A tyrosine, the only one in the chain, marks this site on an archaeal prefoldin beta subunit. It sits on a short strand beside helices that carry both aliphatic and charged side chains. Nothing here was measured: every structure and every effect is a prediction.

The target sequence: MVEDKEIELQSLQQQLQLLSLQKQQLKIQSEEIDHSLNEIEKAKGEMYRLVGPILIKSTKEEIVKDLNDRKSTIDARLQILEKQEDRIKKQITELRSKK

The starting minibinder, 73 residues long: SSSEVHIIAVGGGGQVTADDVRKAMDNLRRAQRRNAGQDSEEQQSIQRALDALERALRIAERRERRRRRLQNQ

A model of the two together, with the target as the first chain:
């Protein structure tokens, strides 16, 4: 016989898994931005941005600014997901400690 | 003097697809044919961009193969 506490714990753990996957996707995007910034630091010559199938001439400064802005947005979303994750972990801990 | 062309994929989500690169190459090849017999400096610039897109294509294809392996596990 499954207790109501065990059903609630399983639901919270499933929510935690979904958040973990979302965080992992954002971390991968953030790491790829870091790699792009490192490559741009070494790059010389004309630079282009590829937006879908369209090639747009750009500058190193414009690309670096865009990548930094994107990374800041991703890092902010990661902090939000971390707070949500912490909230669920506290709920799980409280549920387990109540007998 | 700078004859190098560097292409940085700054699409949505920080990645460009191989399909997007192929389409960009097709667009550039069509532009090259329209400008046949015109300014040779523009033709050389288009060819340099095509060479850079070929490098970007190999990178995009490698990323897509890695992503498929992760999804199949």
């Amino acid at each position: 016989m499954v207790e109501d506490k065990e059903i609630e714990l399983q639901s919270l753990q499933q929510q935690l898994q979904l958040l973990s996957l979302q965080k992992q996707q954002l971390k991968i995007q953030s790491e790829e931005i870091d790699h792009s910034l490192n490559e741009i630091e070494k790059a010389k010559g004309e630079m282009y941005r590829l937006v879908g199938p369209i090639l747009i001439k750009s500058t190193k400064e414009e690309i670096v600014k865009d990548l930094n802005d994107r990374k800041s947005t991703i890092d902010a979303r990661l902090q939000i997901l971390e707070k949500q994750e912490d909230r669920i972990k506290k709920q799980i801990t409280e549920l387990r400690s109540k007998k | 003097s700078s004859s190098e062309v560097h292409i940085i994929a700054v699409g949505g989500g920080g990645q460009v697809t191989a399909d997007d690169v192929r389409k960009a190459m097709d667009n550039l090849r069509r532009a090259q044919r329209r400008n046949a017999g015109q300014d040779s400096e523009e033709q050389q610039s288009i060819q340099r961009a095509l060479d850079a897109l070929e490098r970007a294509l190999r990178i995009a294809e490698r990323r897509e193969r890695r992503r498929r392996r992760l999804q199949n596990q």

The starting design could not be placed reliably on the target. Each trial mutated the binder and was compared with the running best, initially this design.

## Trial 1: positions 4, 21 and 45

Glu4→His, Val21→Asp and Ser45→Phe were together computed to be unfavorable. They lay in the binder's opening loop, first helix and second helix, respectively. Neither design had a trustworthy binding mode, so the comparison was uncertain and no contact explained it.

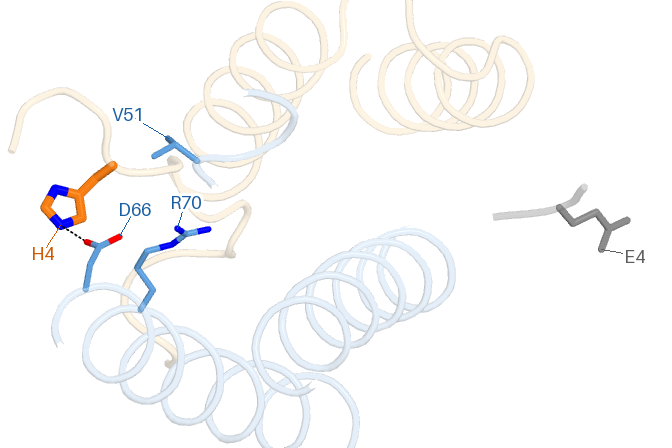
Glu4→His near target Val51, Asp66 and Arg70, with the old side chain gray, the new one orange and target residues blue. Here and below, any dashes link polar atoms that lie close in one sampled model; the discussion ignores those that don't recur across predictions.

## Trial 2: position 6

His6→Asn was predicted to be neutral. It put a smaller polar side chain on the binder's strand, and the complex remained poorly defined.

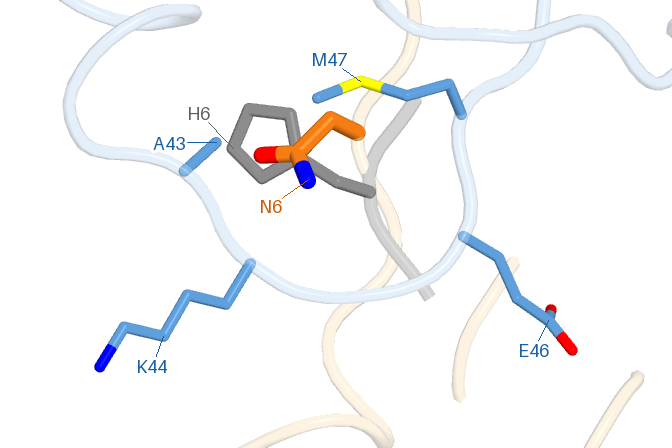
His6→Asn with target Ala43, Lys44, Glu46 and Met47.

## Trial 3: positions 4, 6 and 8

The combination of Glu4→Gln, His6→Tyr and Ile8→Lys was predicted to be deleterious. It removed a charge from the opening loop and added a ring hydroxyl and a positive charge to the strand. With the binder's placement still doubtful, the cause could not be traced.

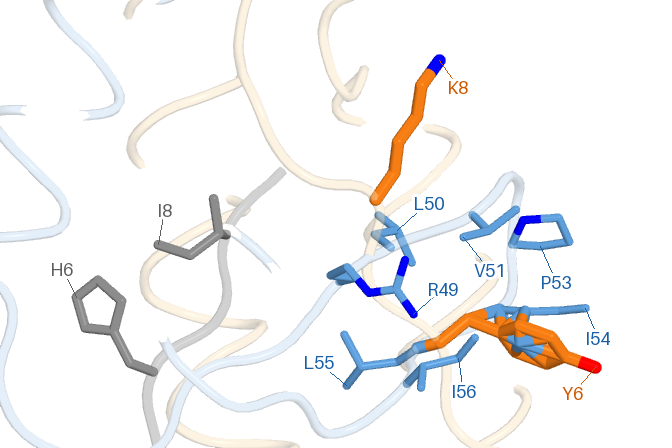
His6→Tyr and Ile8→Lys near target Arg49, Leu50, Val51 and Leu55.

## Trial 4: position 59

Ile59→Arg was predicted to be tolerated, with no clear gain. A long, positive side chain on the second helix did not by itself settle the binder onto the target, and the starting design remained the running best.

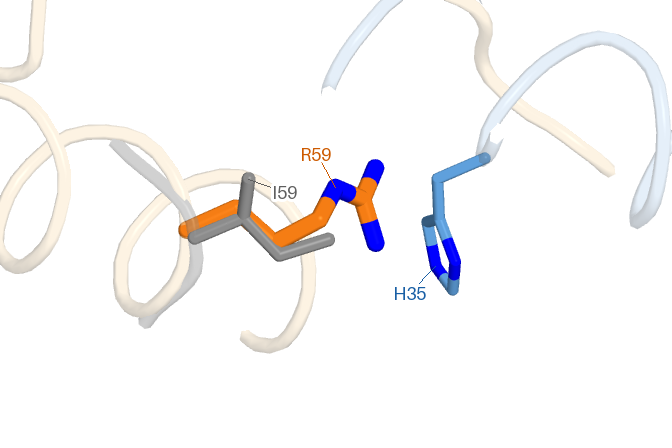
Ile59→Arg near target His35.

## Trial 5: position 41

For Glu41→Ala, the predicted effect was neutral. Alanine generally suits helices, but trading an acid for it in the second helix left the binding mode unresolved.

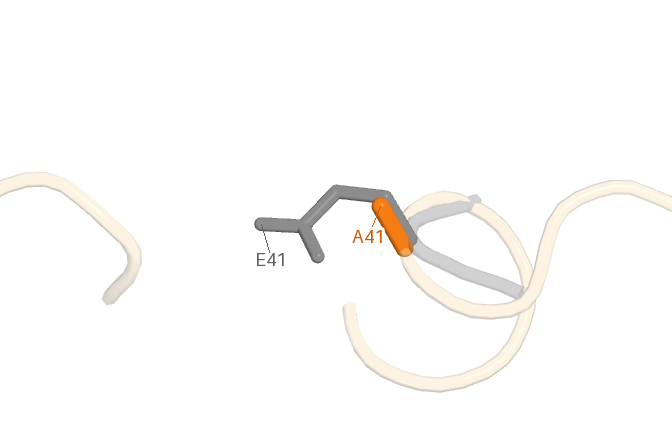
Glu41→Ala, with no target residue close enough to show.

## Trial 6: position 2

Ser2→Asn made no appreciable difference to the prediction. One small polar residue replaced another near the binder's N-terminus, and again no dependable interface appeared.

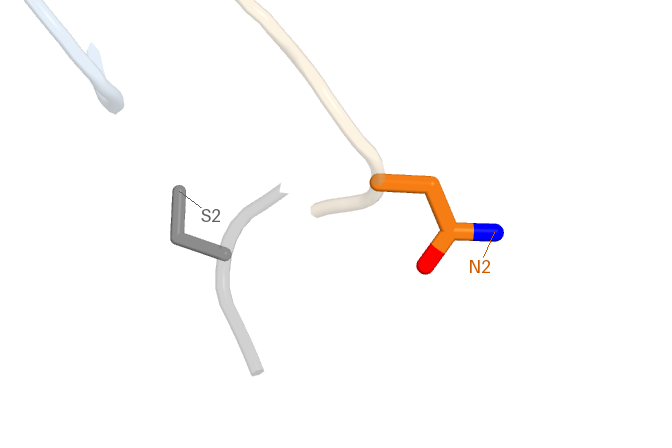
Ser2→Asn, with no target residue nearby.

## Trial 7: positions 45, 56 and 59

Ser45→His, Ala56→Val and Ile59→Arg were together computed to be strongly favorable, and this design became the running best. All three lay on the second helix, and the binder now had a well-defined position. His45 rested against target Glu46 and hydrogen-bonded to target Tyr48, while Val56 only grazed target Leu50. Arg59 formed a salt bridge with target Glu32 and lay against target His35.

The binder's helix thus met the target's strand through a polar ring and the target's acidic helix through a positive charge. No single mutation could take the credit. Arg59 alone had changed little in trial 4, so it apparently needed one or both companions.

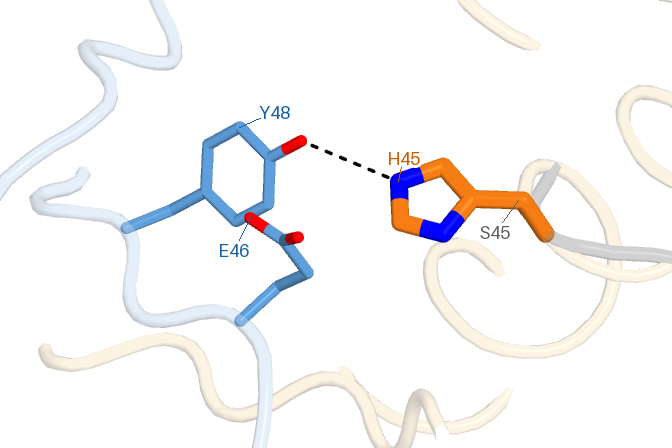
Ser45→His with target Glu46 and Tyr48.

## Trial 8: positions 8, 13 and 59

Ile8→Arg, Gly13→His and Arg59→Lys were predicted to be severely damaging as a set. Binder Ile8 had nestled among target Ser36, Ile40 and Ile63, its backbone hydrogen-bonded to those of target Tyr48 and Leu50, as in a β-sheet. Gly13, in a binder loop, had just brushed target Gln29, and Arg59 had paired with target Glu32.

The variant could no longer be placed reliably. Forcing a charge into a largely hydrophobic pocket was a plausible cause, but the bulkier loop residue or the shorter lysine could also have contributed. All three were discarded.

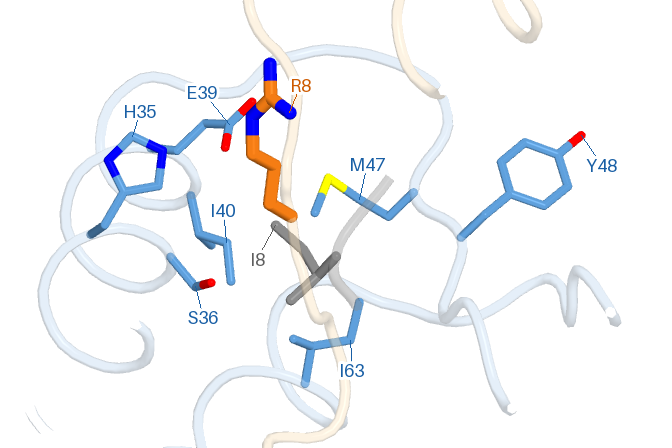
Ile8→Arg among target Ser36, Glu39, Ile40 and Ile63.

## Trial 9: position 53

With Leu53→Tyr, the binder was predicted to bind more weakly. Leu53, on the second helix, had touched target Leu55. The tyrosine reached target Leu50 as well, as did binder Ile7, but binder Ile8 lost target Ser36 and binder Lys23 lost target Pro53. The larger ring may have nudged the binder out of place, gaining contacts locally at the expense of others.

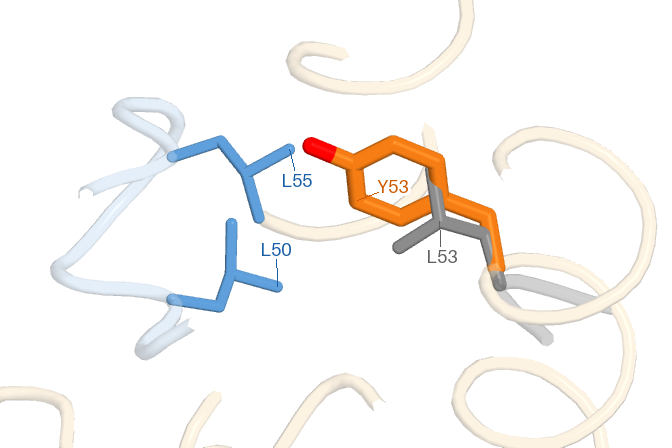
Leu53→Tyr with target Leu50 and Leu55.

## Trial 10: position 24

Ala24→Val was computed to be unfavorable. The alanine, on the first helix, had sat against target Pro53, and valine added target Leu50 and Leu55. These extra contacts did not explain the decline. Possibly the space was too tight for valine, whose β-branching also suits a helix less well.

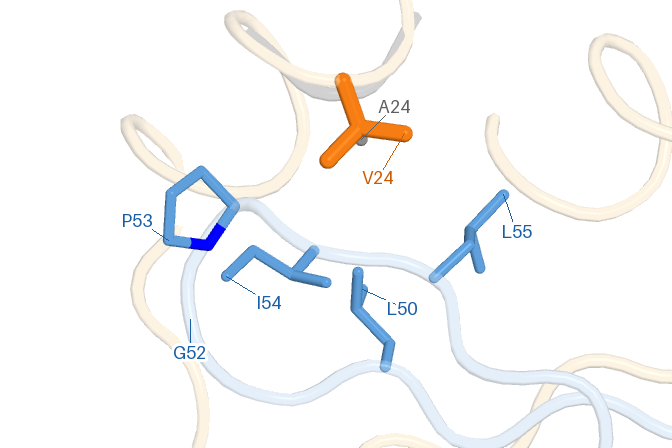
Ala24→Val with target Leu50, Pro53 and Leu55.

## Trial 11: position 66

Arg66→Lys was predicted to be tolerated. Both side chains extended from the second helix, lay along target Ile28 and formed a salt bridge with target Glu31. A long aliphatic stem with a positive tip seemed sufficient here. With nothing gained, the running best kept arginine.

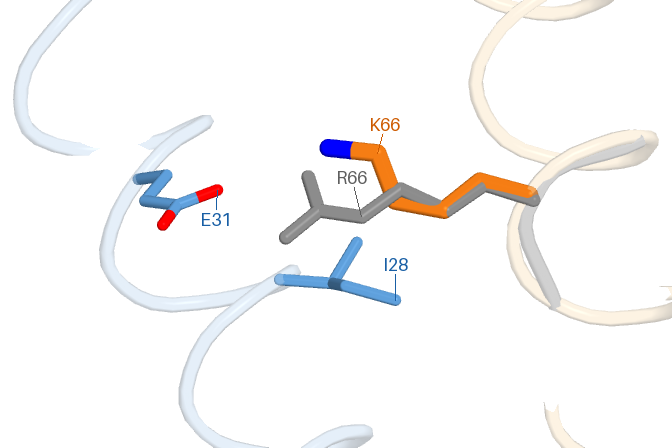
Arg66→Lys with target Ile28 and Glu31.

## Trial 12: position 72

The prediction for Asn72→Gly was neutral. Neither residue made lasting contact with the target, and at the very end of the second helix, glycine's flexibility probably cost little. The mutation was not carried forward.

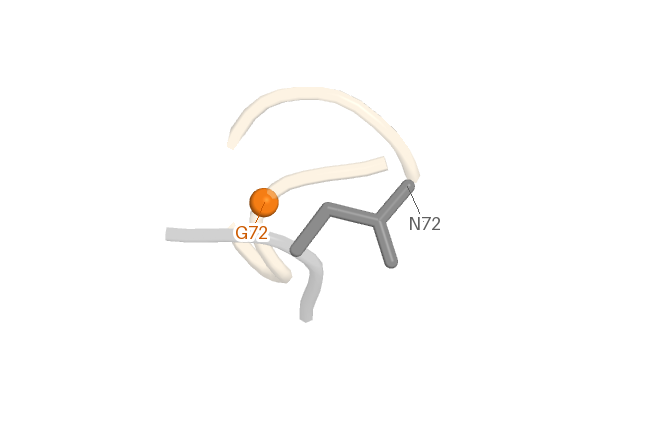
Asn72→Gly, with no target residue in range.

## Trial 13: position 59

Arg59→Gln was predicted to be highly deleterious. The shorter, uncharged glutamine kept neither the salt bridge to target Glu32 nor the contact with target His35. Elsewhere, binder Arg63 lost target Ile28, and binder Ile8 lost target Ser36 while gaining target Leu67.

This single mutation isolated Arg59, which had been insufficient alone but mattered greatly in the assembled interface. Its charge and reach probably held the binder's helix against the target's.

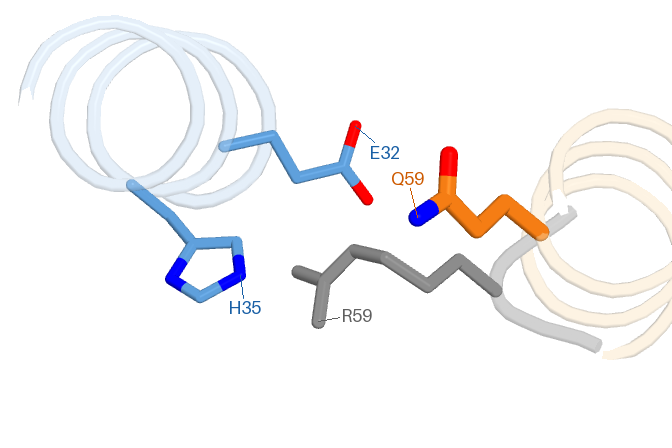
Arg59→Gln with target Glu32 and His35.

## Trial 14: position 28

Leu28→Tyr was predicted to be damaging. Either residue, on the first helix, contacted target Leu55, but with tyrosine, binder Lys23 lost target Pro53 and binder His45 lost its hydrogen bond to target Tyr48. As at position 53, a ring beside target Leu55 appeared to disturb the fit elsewhere.

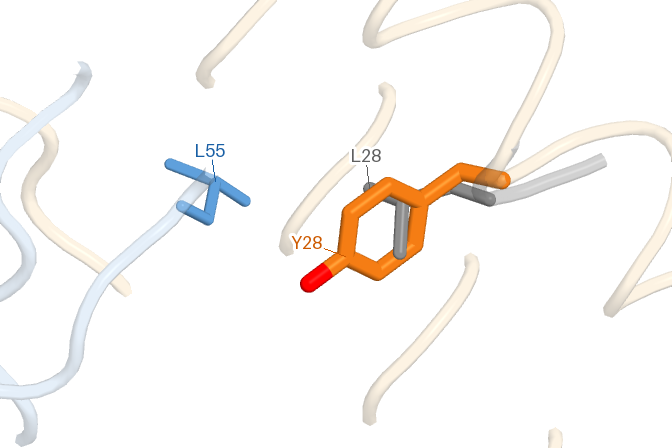
Leu28→Tyr with target Leu55.

## Trial 15: position 8

The Ile8→Phe variant was predicted to bind more tightly and became the running best. Phenylalanine preserved the backbone hydrogen bonds to target Tyr48 and Leu50, kept the contacts with target Ser36, Ile40 and Ile63, and also reached target Glu39. The pocket seemed to have spare room for a larger hydrophobic group. That reading also fitted, without proving the cause of, the declines in the combinations that put lysine or arginine here.

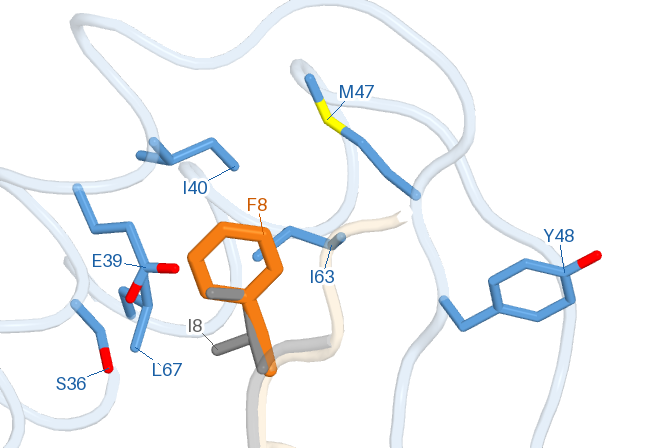
Ile8→Phe among target Ser36, Glu39, Ile40 and Ile63.

## Trial 16: positions 4, 9 and 16

Together, Glu4→Tyr, Ala9→Gly and Val16→Asn were computed to be strongly unfavorable. All lay in binder loops. Tyr4 kept the backbone hydrogen bond to target Glu46, and Gly9 skimmed target Leu50, as alanine had, along with target Arg70. Asn16, however, gave up the valine's contact with target Leu50. Binder Val10 also lost target Leu67, although binder His45 gained a hydrogen bond to target Glu46.

A polar amide beside a leucine, or a loop loosened by glycine, could have accounted for the drop, but the mutations were not tested separately. None was kept.

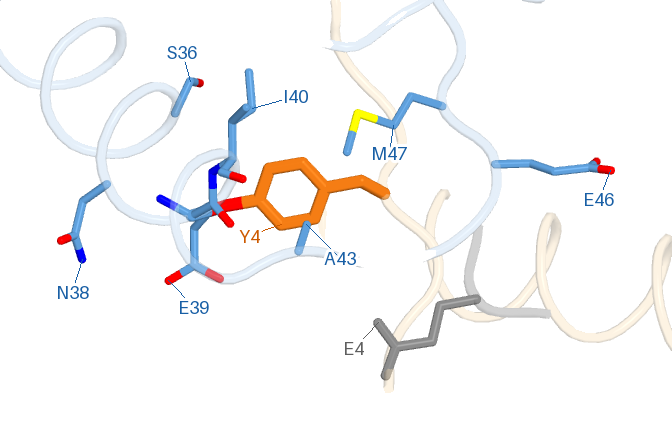
Glu4→Tyr near target Glu39, Ile40, Ala43 and Glu46.

## What the target wants

The best design overall came from trial 15 and carried Ile8→Phe, Ser45→His, Ala56→Val and Ile59→Arg. It was computed to be far more favorable than the start, with a confidently modelled interface.

Its sequence: SSSEVHIFAVGGGGQVTADDVRKAMDNLRRAQRRNAGQDSEEQQHIQRALDALERVLRRAERRERRRRRLQNQ

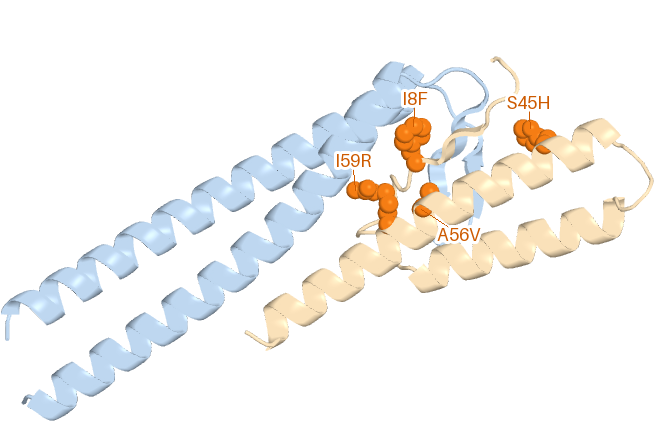
The final complex, with the target pale blue, the binder pale orange and side chains that differ from the start as orange spheres.

The predictions favor a binder strand that pairs, through the backbones of positions 4, 6 and 8, with target Glu46, Tyr48 and Leu50. Position 8 does best with a large hydrophobic side chain directed toward target Ile40 and Ile63. In the model, binder His45 hydrogen-bonds to target Tyr48, and the backbones of binder Gly11 and Gly12 to target Arg70, though these contributions were never isolated.

Along the target's acidic helix, the predictions favor long, positive side chains. Binder Arg59 and Arg63 pair with target Glu32, while either arginine or lysine at position 66 serves target Glu31. Around target Leu50, Pro53 and Leu55, they favor modest aliphatic residues: binder Ala24, Leu28, Leu53 and probably Val16.

They argue against replacing Arg59 with a neutral amide, enlarging Ala24 to valine, or putting tyrosine at position 28 or 53. Less certainly, since the evidence came from combined mutations, they also discourage a positive charge at position 8 and a polar residue at position 16.